The target is UDP-N-acetylmuramate--alanine ligase from Pseudoalteromonas.

Target sequence: MERLFSYGTLQQENVQQSNFGRKLAGEEAVLTGYRLSEIKISDANVVKQSGKAYHPILIFTGSVSDEVKGSCFWLTPEELAQVDRYEVAEYTRINATTKDGKSCWIYAASSEVSADL

Starting minibinder: QQEGLTEEQYRERARRAARRFINSLRQIIEQNRIRIANIEREAREHGMSEEEFAAAMQRVANQFEANLRNLFRRDLGRLIAAVRDLREFLAQQ

This is the structural model for those sequences.
């Protein structure tokens, strides 16, 4: 099982059922070392499906005082791979730590975003 | 090879994949250095037992390994595929 942190709609049971066909086992969690920001997504299909050009994104800071509240969920490797298939270029899956010191996966700003800084 | 791309477009796809791989590796290395520096700062400012310090360092090492494995699985694979596509295009010329 793989532990995935989410600050967004995955925390809703109906989204879990729609995407995975099951309720996910999960717990409240606090991600450290990151802050939330927004980024304009260039993929026209993503904008059309979501109705929004700007989407939340996690930005690495490395500061333990930077926190993002959310939940961690347990996924199978196959379920996590399926989430990876819909990843757009601005995001990459990366390993991070919740405040309790346990590891998790997140989808955060890719090198394409950082390279622009 | 049946995408209707030009030779220059195949070359550019391979270059972008290479840049993404290299820049993602640099990102992982830099974030690891920052995580280590933060542990060292915490130990200096607030004190840590030897056991606490070792555990924190082990977590960072495990994260570094996980991120490298993911990079090689995904980004290196994309680079190799882009290079193979270019090679196959050139073989048809």
């Amino acid at each position: 099982m793989e532990r995935l942190f989410s600050y967004g709609t995955l925390q809703q049971e109906n989204v879990q059922q729609s995407n995975f066909g099951r309720k996910l086992a999960g717990e409240e969690a606090v991600l450290t070392g990151y802050r939330l920001s927004e980024i304009k997504i260039s993929d026209a299909n993503v904008v059309k499906q979501s109705g929004k050009a700007y989407h939340p994104i996690l930005i690495f800071t490395g500061s333990v005082s930077d926190e993002v509240k959310g939940s961690c969920f347990w996924l199978t490797p196959e379920e996590l791979a399926q989430v990876d298939r819909y990843e757009v270029a601005e995001y990459t899956r990366i390993n991070a730590t919740t405040k309790d010191g346990k590891s998790c996966w997140i989808y955060a700003a890719s090198s394409e975003v950082s390279a622009d800084l | 090879q049946q995408e209707g791309l030009t030779e220059e477009q195949y070359r550019e796809r391979a270059r972008r994949a290479a840049r993404r791989f290299i820049n993602s590796l640099r990102q992982i290395i830099e974030q690891n250095r920052i995580r280590i520096a933060n542990i060292e700062r915490e130990a200096r400012e607030h004190g840590m037992s030897e056991e606490e310090f070792a555990a924190a360092m082990q977590r960072v090492a495990n994260q570094f390994e996980a991120n490298l494995r993911n990079l090689f699985r995904r980004d290196l694979g994309r680079l190799i595929a882009a290079v193979r596509d270019l090679r196959e295009f050139l073989a048809q010329q």

All structures and binding effects here are computed rather than measured.

In the R20T/Q63S variant, the predicted interaction with the target is greatly weakened. In the starting design, our template, binder R20 pairs with target E112 and hydrogen-bonds to the A89 backbone, while binder Q63 bonds to target A96 and T97. The shorter replacements probably cannot reach these partners, though the variant has no reliable model.

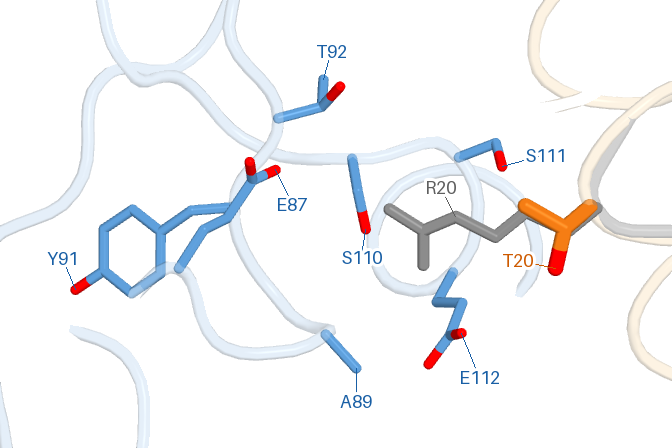
R20T overlaid on the template's pose, with the old side chain gray, the new one orange, and target residues including A89 and E112 blue. Here and below, any dashes link polar atoms that lie close in one sampled model; the text counts only contacts that most of the models share.

Here's the takeaway for S24R/I34Q: predicted binding deteriorates sharply. Binder S24 hydrogen-bonds to target S111, and binder I34 rests against target F60. The variant cannot be placed confidently; arginine may crowd the first site, or polar glutamine may suit the aromatic ring poorly.

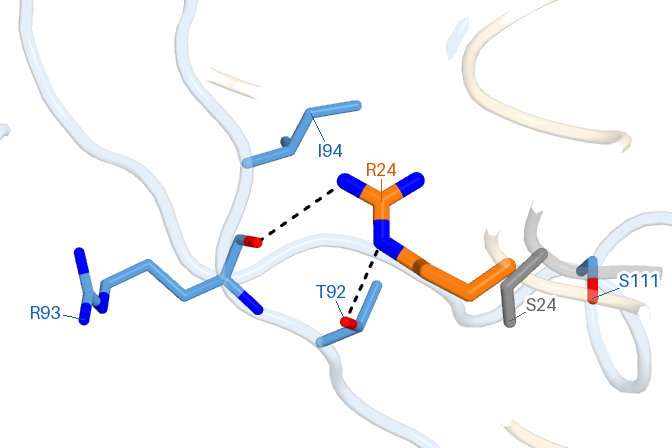
S24R beside target T92, I94 and S111.

Introducing Q31V/N67Q is expected to lower binding severely. In the template, binder Q31 touches target F60, and binder N67 lies against target I94 and N95, hydrogen-bonding to the latter's backbone. Backbone bonds demand precise geometry, so even one extra methylene could matter, but no dependable structure emerges to check this.

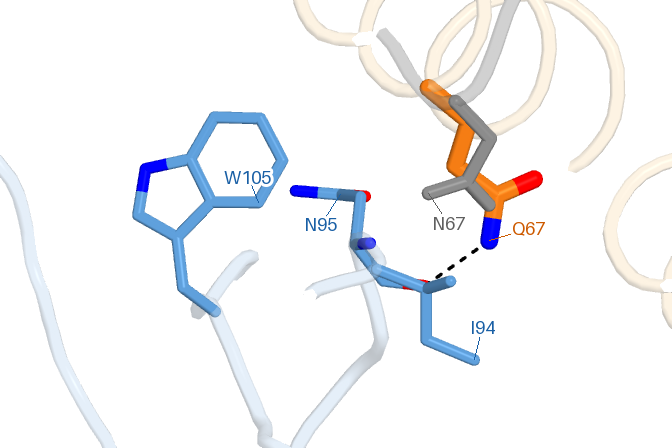
N67Q beside target I94, N95 and W105.

Outcome of S24V/E65R: the modelled complex is stabilized, and this variant becomes the template. Binder V24 gives up serine's bond to target S111 and only grazes T92, while binder position 65 makes no lasting contact before or after. Nearby, binder N23 replaces R20 as the partner of target E112, and binder Q27 gains target I94. Other contacts are lost, so the benefit has no obvious single source.

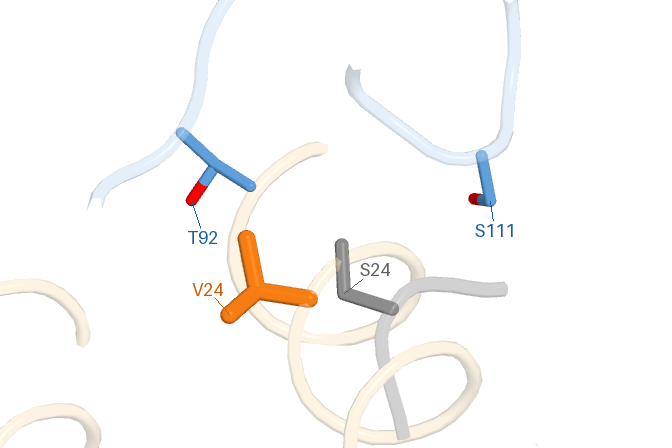
S24V beside target T92 and S111.

If we introduce Q63V/N67R, we see much looser predicted binding. Binder Q63 and N67 hydrogen-bond to the target strand's backbone at A96 and N95, respectively. Valine's side chain cannot do this and arginine may be too long, although no trustworthy pose shows what happens.

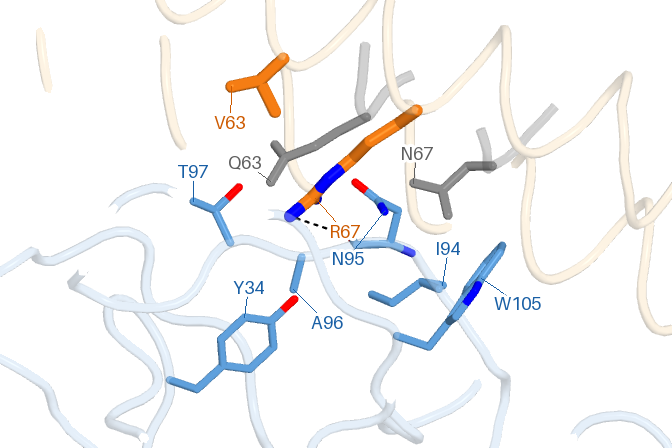
Q63V/N67R beside target N95, A96 and T97.

Predicted binding after Q31I/N67S deteriorates greatly, leaving the binder's placement uncertain. The contacts at stake are again binder Q31 with target F60 and binder N67 with target N95. Serine may fall short of the backbone, or branched isoleucine may fit badly.

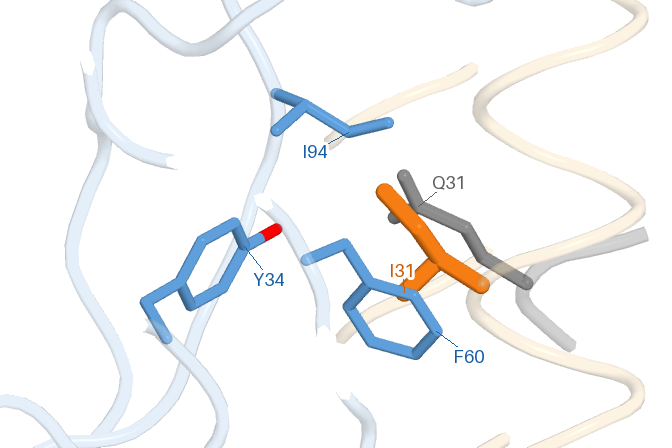
Q31I overlaid on the template's pose, near target Y34, F60 and I94.

In the Q27Y/I34T variant, the computed interaction is far weaker, with no convincing bound arrangement. Binder Q27 normally hydrogen-bonds to the target backbone at A109 and S111, which a bulky tyrosine is unlikely to reproduce. Threonine at binder position 34 also offers target F60 less nonpolar surface.

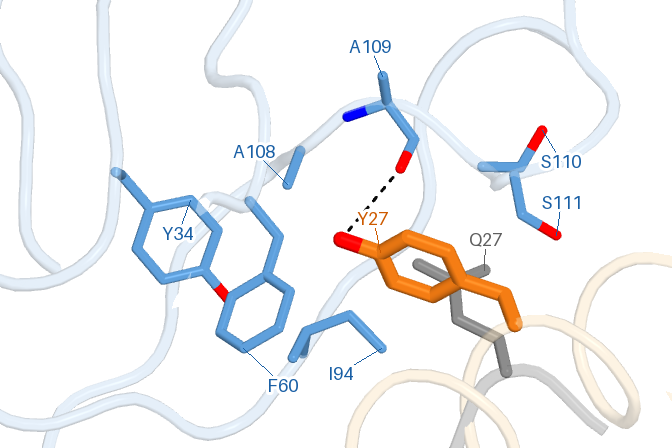
Q27Y beside target I94, A109, S110 and S111.

Here's the takeaway for G4D/R35L/N70Y: predicted binding improves, and all three edits enter the template. Binder Y70 keeps asparagine's contacts with target R93 and W105, adding packing against R93 and a hydrogen bond to D84. Binder L35 stays on target F60 but loses arginine's bond to the N95 backbone. Binder position 4 has no steady target contact either way. Better packing may help, but no edit is isolated.

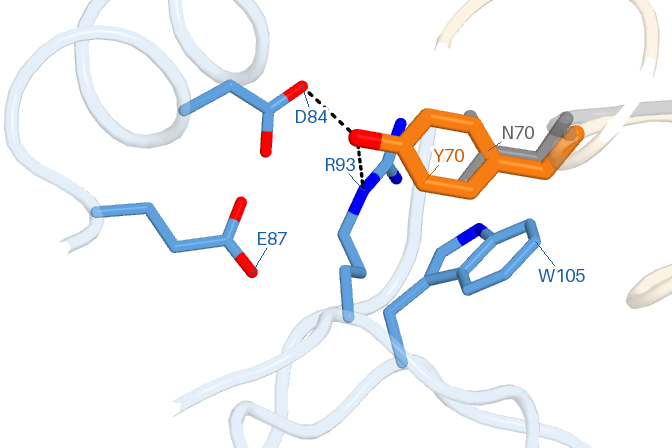
N70Y beside target D84, R93 and W105.

Introducing Q27S/L35V is predicted to lower binding sharply. Binder V35 still meets target F60, but binder S27 loses glutamine's hold on target A109, S110 and S111. That loss seems the likelier cause, although binder Y70 also slips off target W105.

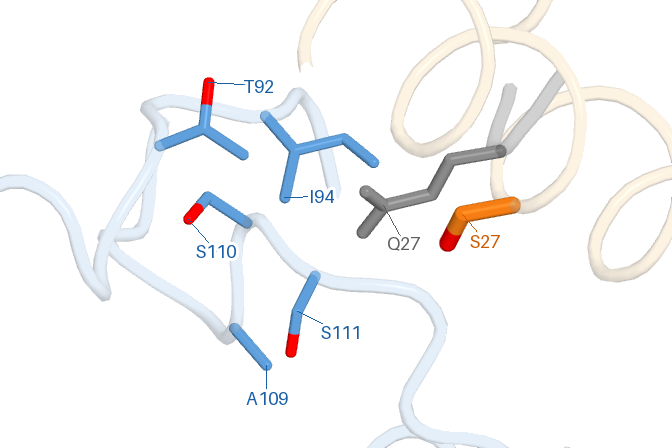
Q27S beside target A109, S110 and S111.

Outcome of R20I/Q27I/Q63N: the modelled complex is strongly destabilized. The isoleucines cannot make binder R20's polar links to target E87, A89, Y91 and T92, or binder Q27's backbone bonds. The binder shifts, bringing its I27 onto target F60 and I94 and its N63 into hydrogen bonds with target N95, while its I34 and L35 leave F60. The new contacts apparently do not compensate.

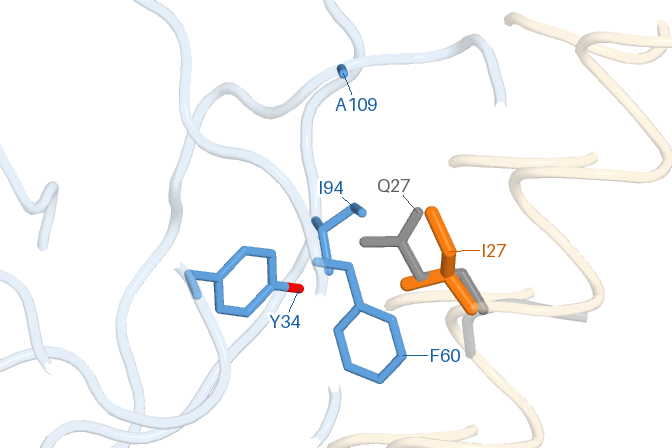
Q27I near target F60, I94 and A109, with the old binder overlaid on the new pose.

If we introduce Q31L/Y70D/R74I, we see far looser computed binding and no reliable pose. Binder Y70 and R74 had engaged target D84, with R74 also pairing with target E87. Adding a negative charge and removing a positive one near these acids is plausibly costly. The effect of leucine beside target F60 cannot be separated.

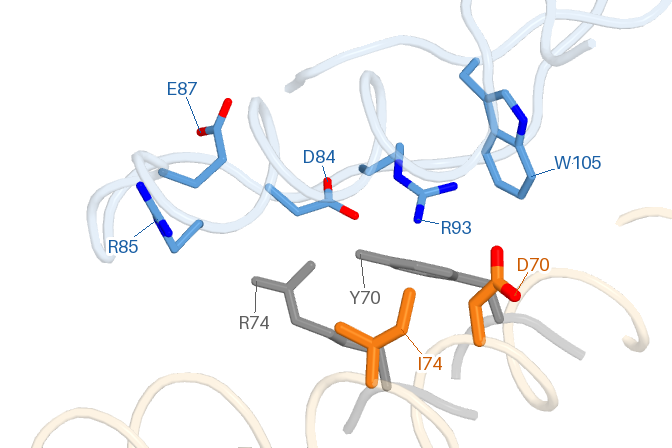
Y70D/R74I beside target D84, E87, R93 and W105.

Predicted binding after N67K/R74E/R78N deteriorates. Binder K67 loses the bond to the target N95 backbone, and binder N78 loses a marginal contact with target D84. Binder E74 pairs with target R93 instead of E87, but approaches the like charge of target E2. In the shifted pose, binder R20 loses its links to target E87, A89 and Y91.

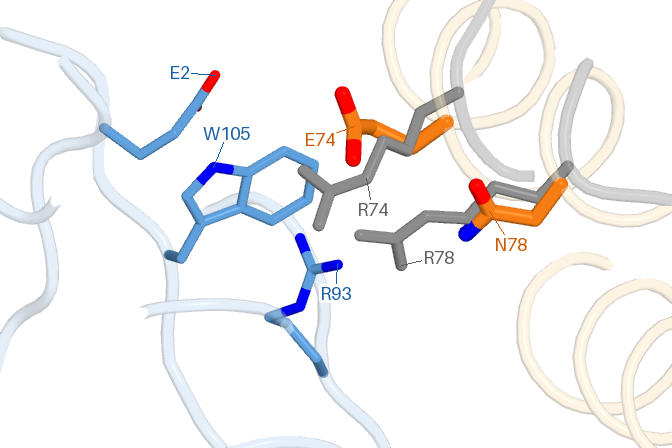
R74E/R78N near target E2, R93 and W105, with the old binder overlaid on the new pose.

In the Q31M/Y70N variant, the predicted interaction is strengthened, making this the template. Binder M31 packs against both target F60 and I94, where glutamine reached only F60. Binder position 70 returns to asparagine, keeping target R93 and W105 but releasing D84. Flexible, nonpolar methionine plausibly suits its patch, though the two edits are not tested separately.

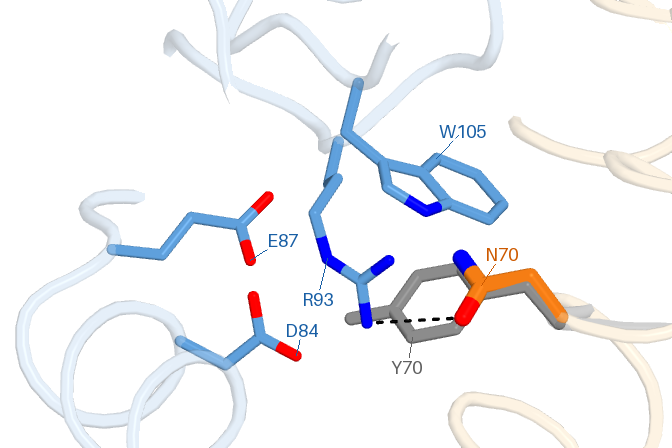
Y70N beside target D84, R93 and W105.

Here's the takeaway for V24F/R74V: expected binding deteriorates. Binder F24 packs more fully against target T92, but binder V74 forfeits arginine's salt bridges to target D84 and E87 and its hydrogen bond to T92. Those losses probably outweigh both the added packing and any relief from repulsion by target R93.

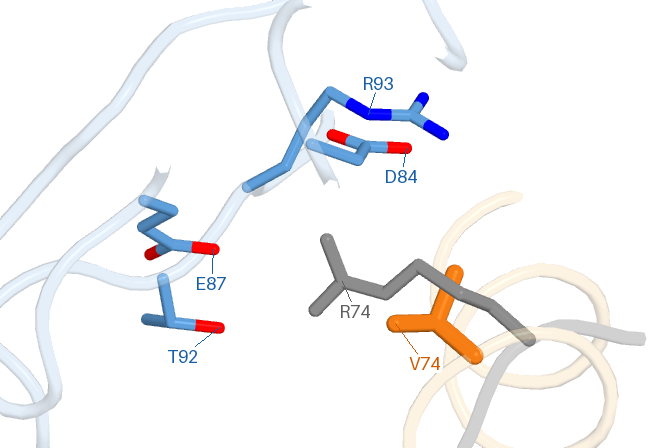
R74V beside target D84, E87, T92 and R93.

Introducing L35P/Q63F is predicted to lower binding drastically. Binder P35 still touches target F60, but proline tends to disrupt helices. Binder F63 abandons target N95 and T97 for F60 and I94. As the pose moves, binder R20 again loses target E87, A89 and Y91.

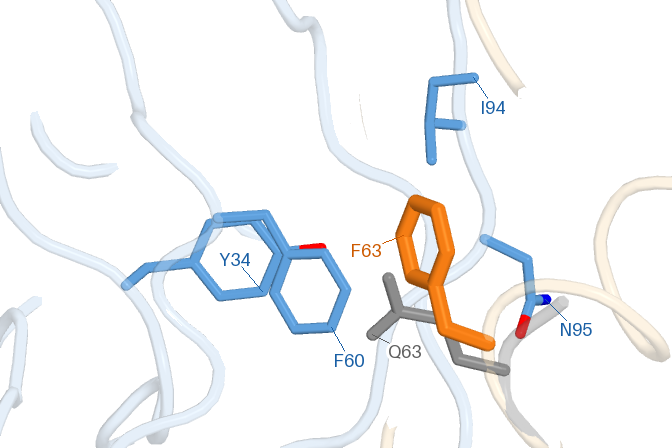
Q63F near target F60, I94 and N95, with the old binder overlaid on the new pose.

Outcome of N38S/N70F/R74N: predicted stability is about unchanged, and the template stays. Binder S38 loses the bond to the target G62 backbone, and binder N74 loses arginine's salt bridges. Binder F70 trades a hydrogen bond to target R93 for packing across D84, R93 and W105, which may offset those losses.

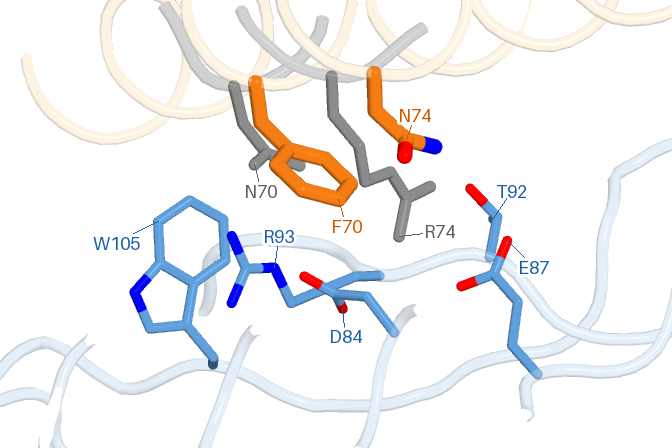
N70F/R74N beside target D84, E87, R93 and W105.

The best design overall carries G4D/S24V/Q31M/R35L/E65R and is predicted to bind far better than the start, with a confidently modelled interface.

Its sequence: QQEDLTEEQYRERARRAARRFINVLRQIIEMNRILIANIEREAREHGMSEEEFAAAMQRVANQFRANLRNLFRRDLGRLIAAVRDLREFLAQQ

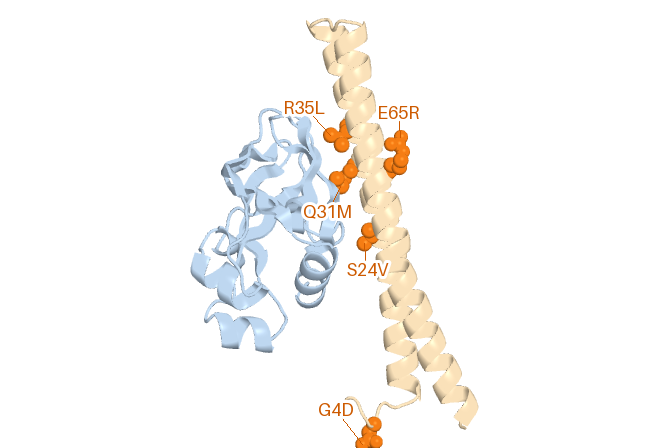
The final complex, with the target pale blue, the binder pale orange, and side chains that differ from the start as orange spheres.

The predictions favor a binder whose two contacting helices combine polar anchors with a nonpolar patch. On the first helix, they favor arginine at 20 for target E87 and the nearby backbone, and glutamine at 27 for the target backbone at A109 and S111, with binder N23 engaging target E112. Binder M31, I34 and L35 supply nonpolar side chains around target F60, with methionine also reaching I94.

On the second helix, they favor the amides Q63 and N67 along the target strand from N95 to T97. Binder position 70 accommodates asparagine or an aromatic ring against target R93 and W105. Arginine at 74 suits target D84 and E87, although its loss is tolerated in the variant carrying binder F70.

Because the edits come in groups, individual preferences remain inferences. With that caution, the predictions argue against resizing the anchors at binder positions 20, 27, 63 and 67 or making them nonpolar, placing acids at 70 or 74, putting polar residues at 34, and introducing proline into the first helix.